# Fitting a minibinder to a CopG domain protein

A lone phenylalanine stands out in this binding site, sitting on a helix just before the target's flexible-looking tail. The target is a ribbon-helix-helix CopG domain-containing protein from Methanomicrobia, and the binder is an 87-residue miniprotein. Every structure here, and every gain, loss or tie, is a computational estimate rather than a measurement.

Target sequence: MEKIVEIGLRESLLRDLDSIAIHFGVTKERWIKETIIKALRSEKARDKIMKVVSEEYMDGKIEFEDMIELIGIENAKKIRAVVGGAKRSFEEEGLHA

Starting binder: SDDDLDKRKEIPVKLYAFVLQRLLLKKLSETSNAEFIKSTDESRKLGGNKEYVFYHEFLVDGKIKLFRVVLIADKDGNVVKASTYEL

Structure prediction before any mutation:
């Protein structure tokens, strides 16, 4: 059973949605539903991408500048900080028993 | 809210735990046939800094080995200390 949610949109956004719906040959409702589904999948995909890029950077297979191109500067900075910190911590503290 | 702030801090912490898991796998693989099985987490708050606990499970030469990773993060979500324990 499908539930209905009502939201108010600015008139300019509604015009943009009309144009998008015509471009893709679908209703505004269908385009919105599919976009929400893609956004949810993209968050899971983003987590996977962050892990893959972190491992590639950790292994020296890509550089910081490559990360900027792949995932943007904010995410690249986060990975650089995390990888650097994790390596230093692992070298300094080692494995405890 | 505090919940929203906590979620923002957890993303860098989870990535940190993942990087440590990969470093640990590399170290174990130097001397053994090691495979990662799974991770679980148990987060705790301790005063001004937060303590995050992750468990990484590996199959090492046919035996299950479990490791506990303790991450201490500051108020901004940056990890300031990380310790790895074999259980």
């Amino acid at each position: 059973m499908e539930k209905i949610v009502e939201i108010g949109l600015r008139e300019s956004l509604l015009r943009d949605l009309d144009s998008i719906a015509i471009h893709f040959g679908v209703t505004k409702e269908r385009w919105i539903k599919e976009t929400i589904i893609k956004a949810l999948r993209s968050e899971k995909a983003r987590d996977k991408i962050m892990k893959v890029v972190s491992e590639e950077y950790m292994d020296g297979k890509i550089e910081f500048e490559d990360m900027i191109e792949l995932i943007g500067i904010e995410n690249a900075k986060k990975i650089r900080a995390v990888v650097g910190g994790a390596k230093r911590s692992f070298e300094e503290e080692g494995l405890h028993a | 809210s505090d919940d929203d702030l906590d979620k923002r801090k957890e993303i860098p912490v989870k990535l940190y735990a993942f990087v440590l898991q990969r470093l640990l796998l590399k170290k174990l693989s130097e001397t053994s046939n090691a495979e990662f099985i799974k991770s679980t987490d148990e987060s705790r708050k301790l005063g001004g800094n937060k303590e995050y606990v992750f468990y990484h499970e590996f199959l090492v030469d046919g035996k299950i080995k479990l490791f506990r990773v303790v991450l201490i993060a500051d108020k901004d979500g940056n990890v300031v200390k990380a310790s790895t324990y074999e259980l």

The binder lays its first helix across the target's helices. Its Leu15, Tyr16, Val19, Leu20 and Leu23 cover a largely nonpolar surface that includes the target's Met50, Met58, Val82, Ala86 and that phenylalanine, Phe90. Its fourth strand forms backbone hydrogen bonds with His96 in the target's tail.

Each design is built from the best one so far, the incumbent, and compared with it. All changes are in the binder.

## Helix 1 and the charged rims of the site

Changing Phe18 to Leu, midway along helix 1, decreases predicted affinity. The phenylalanine rests against the target's Lys51, whereas the leucine touches Met58 instead, and the binder's Leu15 loses contact with the target's Met50 and Lys51. A flat ring may cover the lysine's hydrocarbon stem better than a branched chain does. The starting design remains the incumbent.

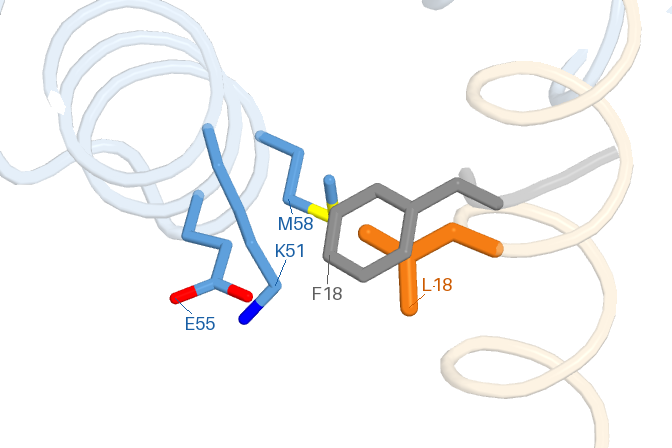
Phe18 to Leu near the target's Lys51, Glu55 and Met58, with the old side chain in gray, the new one in orange and target residues in blue. Here and below, any dashes link polar atoms that lie close in one sampled model; some don't hold up in repeat predictions, and the text doesn't count them.

Arg8 to Glu, near the start of the helix, is computed to be favorable. The arginine has no lasting partner on the target, while the glutamate forms a salt bridge with the target's Arg46. Reversing the charge probably turns a mismatch into an attraction. Glu8 joins the incumbent.

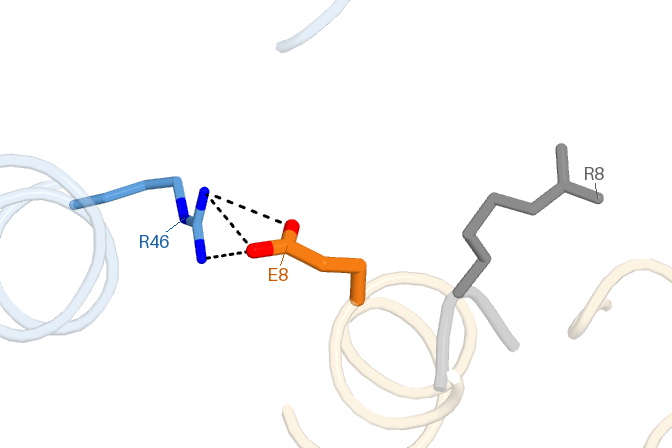
Arg8 to Glu beside the target's Arg46, with the old binder superimposed on the new pose.

With Pro12 to Leu and Lys26 to Arg together, the design is expected to be a stronger binder. Pro12 only grazes the target's Val82; leucine, which also suits a helix better, lies against the target's Lys78. Farther along, Arg26 keeps the lysine's contact with the target's Met58 and its salt bridge to Asp59, and its broad charged group also pairs with Glu55. Either change could account for the gain, and both are carried forward.

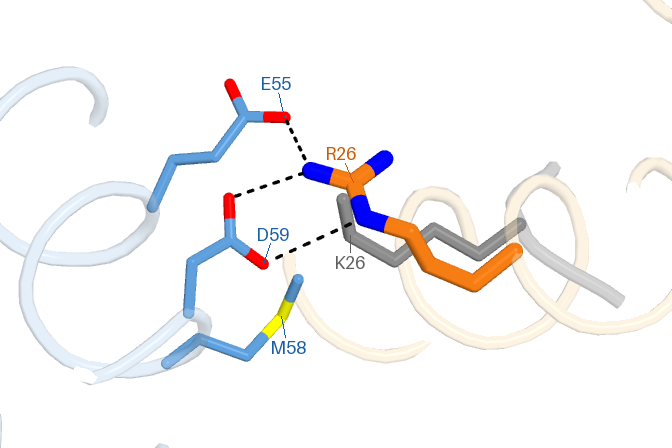
Lys26 to Arg among the target's Glu55, Met58 and Asp59.

Pairing Arg22 to Leu with Lys27 to Gln is predicted to destabilize the complex. Leu22 still touches the target's Glu55 and Met58 but cannot make arginine's salt bridge to Glu55. Gln27 leans on the target's Phe90 as the lysine does. The lost charge pair is the likelier cause, though this design alone cannot separate the changes. Neither is kept.

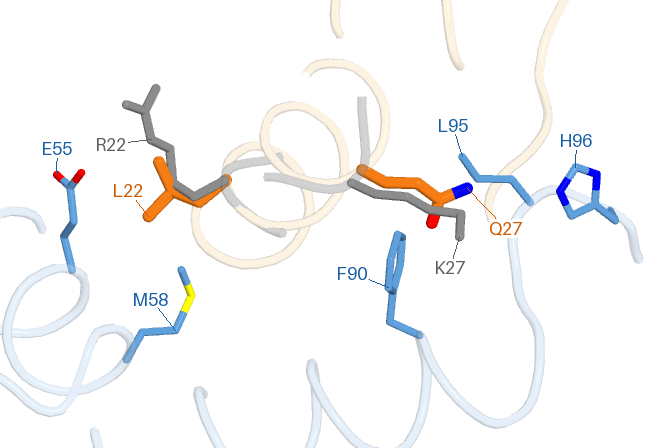
Arg22 to Leu and Lys27 to Gln, with the target's Glu55, Met58 and Phe90.

Predicted affinity increases with Ile11 to Phe. In this early turn of the helix, isoleucine scarcely reaches the target's Arg46 and Asp47. The larger ring settles against both and extends to Met50, plausibly filling space that was left open. The binder's Tyr16 also gains a hydrogen bond to the target's Ser89. This design becomes the incumbent.

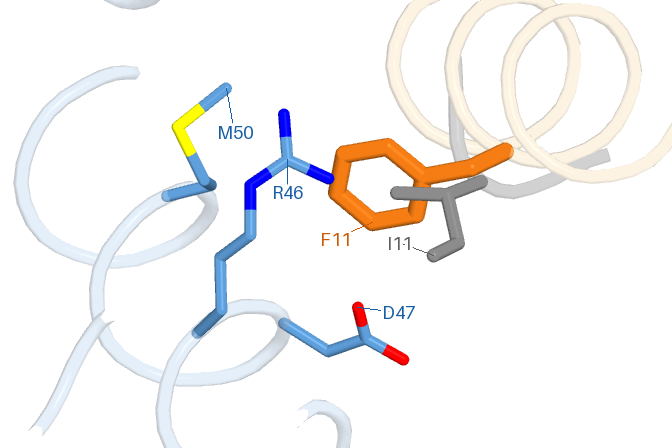
Ile11 to Phe against the target's Arg46, Asp47 and Met50.

## The nonpolar face and its borders

A design combining Ser1 to Asp and Leu15 to Ile is inferior by the score. Position 1, in the binder's opening loop, stays clear of the target with either side chain. Ile15 meets the same target residues as leucine, Met50, Lys51 and Val82, so the local contacts do not explain the loss. Elsewhere, the binder's Glu8 parts from the target's Arg46, and its Leu23 from Ala86. Isoleucine's branch near the backbone may shift the helix, but an effect of Asp1 cannot be excluded. Both changes are dropped.

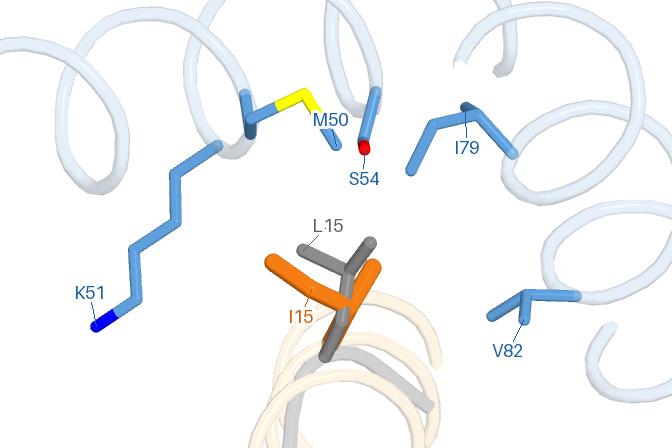
Leu15 to Ile near the target's Met50, Lys51 and Val82.

Arg26 to Glu is computed to be unfavorable. Arginine's salt bridges to the target's Glu55 and Asp59 disappear, along with its contact with Met58, and glutamate finds no stable partner. This acidic patch probably repels another negative charge. Arg26 stays.

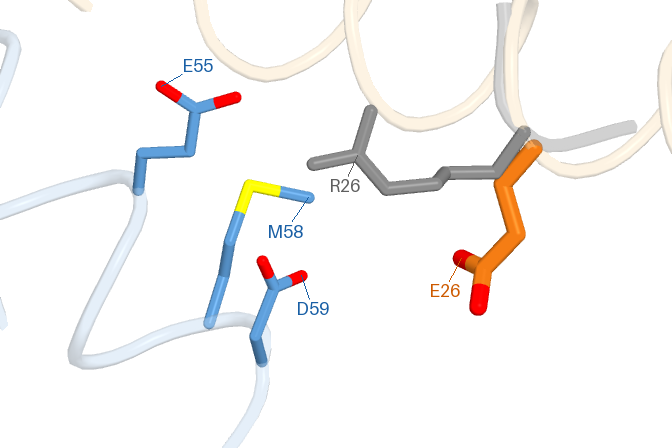
Arg26 to Glu opposite the target's Glu55, Met58 and Asp59.

Shortening Leu20 to Val leaves predicted affinity about the same. Leucine sits against the target's Ala86 and Phe90, which valine only brushes. The binder's Leu24 now meets Phe90 and may compensate. With no clear gain, the incumbent keeps Leu20.

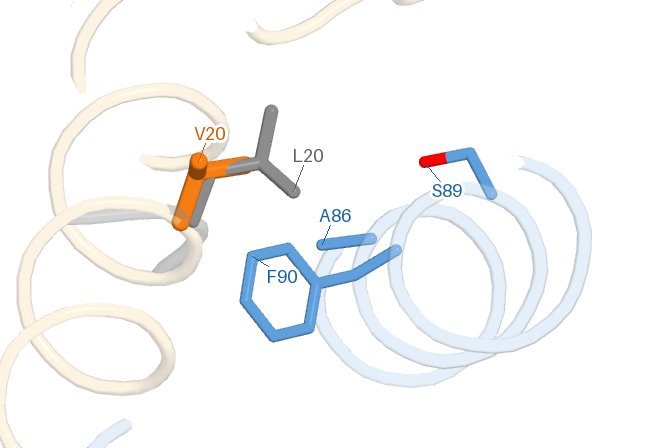
Leu20 to Val beside the target's Ala86, Ser89 and Phe90.

Leu15 to Tyr is expected to give a weaker binder. The tyrosine keeps the target's Met50 and Val82, gives up Lys51, reaches Ile79 and hydrogen-bonds to Ser54. The added contacts do not account for a loss; perhaps a rigid ring with a polar tip fits this mostly nonpolar pocket less well than leucine. The incumbent stands.

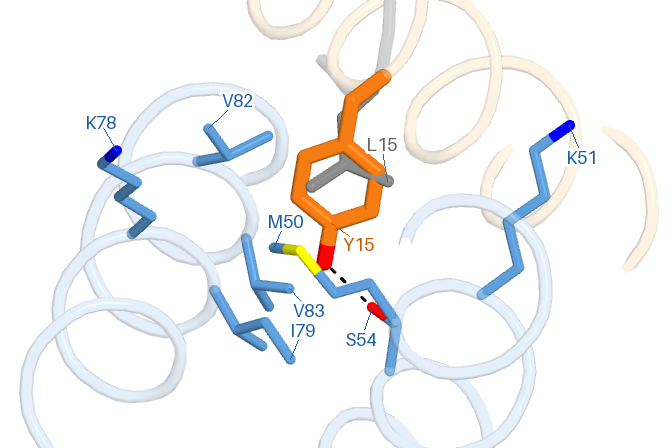
Leu15 to Tyr among the target's Met50, Lys51, Ser54, Ile79 and Val82.

When Phe11 to Gln is combined with Phe18 to Leu, predicted affinity decreases sharply. Gln11 offers a hydrogen bond to the target's Asp47 in place of the ring's broad contact with Arg46, Asp47 and Met50. Leu18 this time touches the target's Lys51 and Glu55, while the binder's Leu15 loses the target's Val82. Leu18 was already unfavorable alone, and removing the ring at 11 probably deepens the loss. Both phenylalanines are retained.

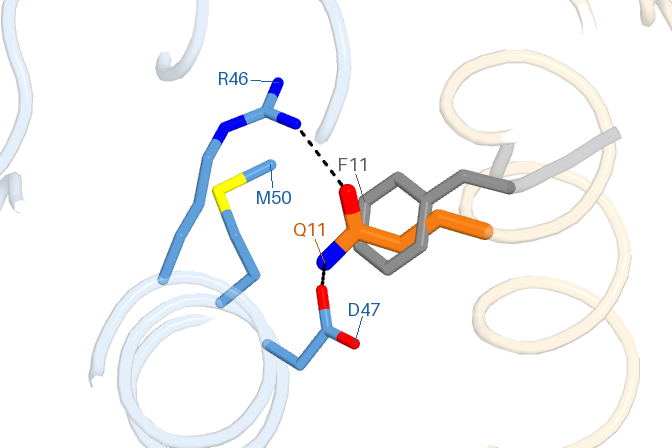
Phe11 to Gln beside the target's Arg46, Asp47 and Met50.

Leu23 to Val with Arg26 to Ile is predicted to destabilize the complex. Leu23 spans the target's Met58, Ala86, Lys87 and Phe90, but valine reaches only Phe90. Ile26 hardly meets the target's Met58 and Asp59 and forms no salt bridge. Lost packing and lost charge pairing could both contribute, and neither change is adopted.

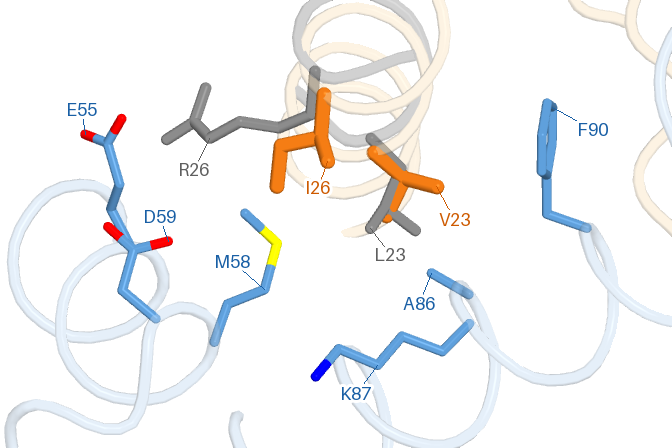
Leu23 to Val and Arg26 to Ile, with the target's Glu55, Met58, Asp59, Ala86, Lys87 and Phe90.

## The flanks of helix 1 and the target's tail

Phe18 to Tyr is computed to be roughly neutral. The ring still lies on the target's Lys51, and the new hydroxyl hydrogen-bonds to Glu55. The ring seems to be what counts, while an exposed hydrogen bond may merely replace one with water. Phe18 remains.

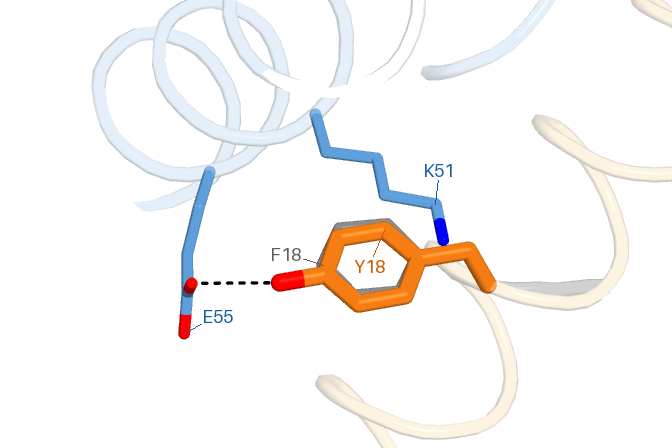
Phe18 to Tyr beside the target's Lys51 and Glu55.

Leu20 to Arg together with Tyr85 to Ile makes little difference to the score. Arg20 preserves leucine's contacts with the target's Ala86 and Phe90, adding a hydrogen bond to Ser89 and a salt bridge to Glu93. On strand 4, Ile85 loses the tyrosine's contact with the target's His96, and the binder's Thr84 and Glu86 lose their backbone hydrogen bonds to that histidine. A gain on the helix may offset a loss at the tail, or both may be minor. The incumbent is unchanged.

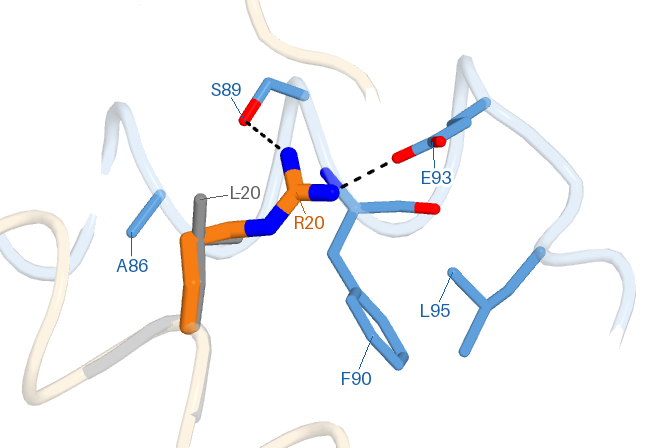
Leu20 to Arg near the target's Ala86, Ser89, Phe90 and Glu93.

Predicted affinity decreases on changing Leu15 to Val. Of leucine's target partners, Met50, Lys51 and Val82, only Val82 remains, so valine appears too short to span the pocket. Taken with isoleucine and tyrosine, this suggests that shape matters here as well as size. Leu15 is kept.

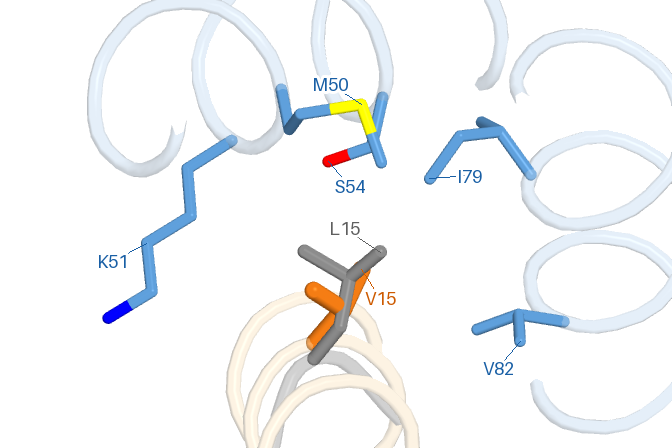
Leu15 to Val among the target's Met50, Lys51 and Val82.

The pair Glu8 to Leu and Phe67 to His is computed to be unfavorable. In the incumbent, Glu8 forms salt bridges with both Arg46 and Lys78 of the target; leucine merely rests on Lys78. On strand 3, His67 trades phenylalanine's contact with the target's Leu95 for Ala97, and the binder's Thr84 loses its backbone hydrogen bond to the target's His96. Either site could be responsible, and both changes are discarded.

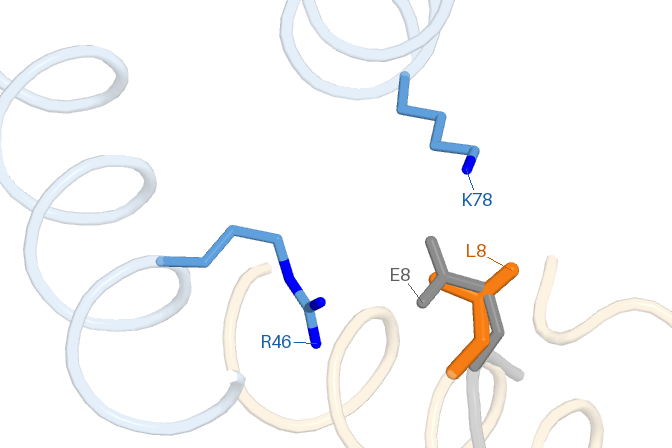
Glu8 to Leu near the target's Arg46 and Lys78.

With Phe18 to Met, the design is expected to be a weaker binder. Methionine leaves the target's Lys51 for Glu55, and the binder's Leu15 again loses the target's Met50. Since tyrosine is tolerated while leucine and methionine are not, the position appears to favor an aromatic ring. Phe18 stays.

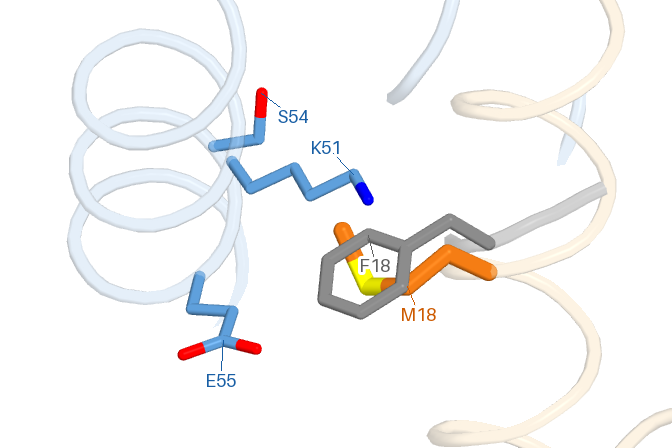
Phe18 to Met near the target's Lys51, Ser54 and Glu55.

Lys27 to Gln alone leaves predicted affinity essentially unchanged. Both side chains lean on the target's Phe90, so the charge seems dispensable. This points to Arg22 to Leu as the cause of the earlier paired loss, although the incumbent has since gained Phe11. Lys27 is retained.

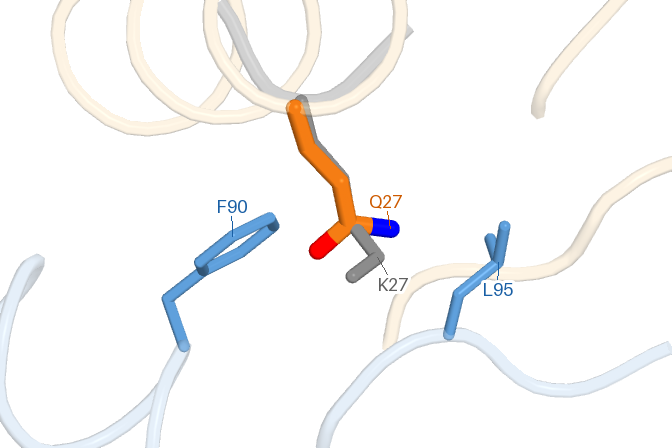
Lys27 to Gln beside the target's Phe90 and Leu95.

## What this target wants from a binder

The best design carries Arg8 to Glu, Ile11 to Phe, Pro12 to Leu and Lys26 to Arg. Its modelled interface is confident, and it is far superior to the start by the score.

Final binder: SDDDLDKEKEFLVKLYAFVLQRLLLRKLSETSNAEFIKSTDESRKLGGNKEYVFYHEFLVDGKIKLFRVVLIADKDGNVVKASTYEL

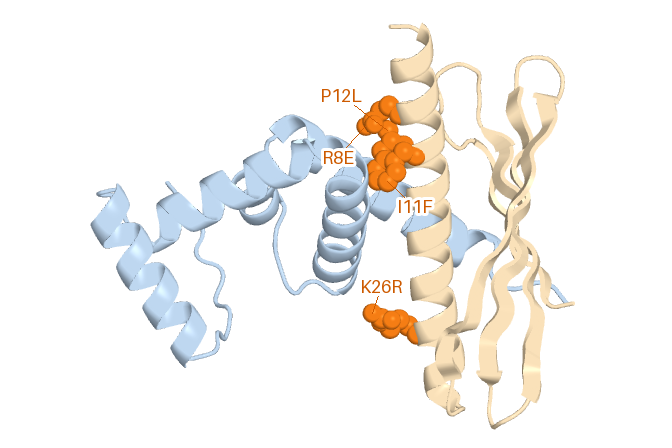
The whole final complex, with the target in pale blue, the binder in pale orange and side chains that differ from the start as orange spheres.

The predictions favor a helix with a nonpolar middle and oppositely charged ends. At the binder's position 8, they favor an acid facing the target's Arg46 and Lys78. At 22 and 26, they favor arginines facing the target's Glu55 and Asp59, though Arg26 improved the score only in company with Leu12.

Between those ends, they favor phenylalanine at 11, reaching the target's Met50; leucine at 15, between Met50 and Val82; and an aromatic ring at 18, over Lys51. The binder's Leu23 is worth keeping for its reach from Met58 to Phe90, although it was never changed alone. Its Tyr16, Val19 and strand 4 backbone complete the modelled interface, but their individual worth is untested. Positions 20 and 27 look more tolerant.

The predictions argue against an acid at 26, a smaller or bulkier residue at 15, and removing the rings at 11 and 18. They also caution against trading a well-fitting nonpolar side chain for a polar one just to gain a hydrogen bond.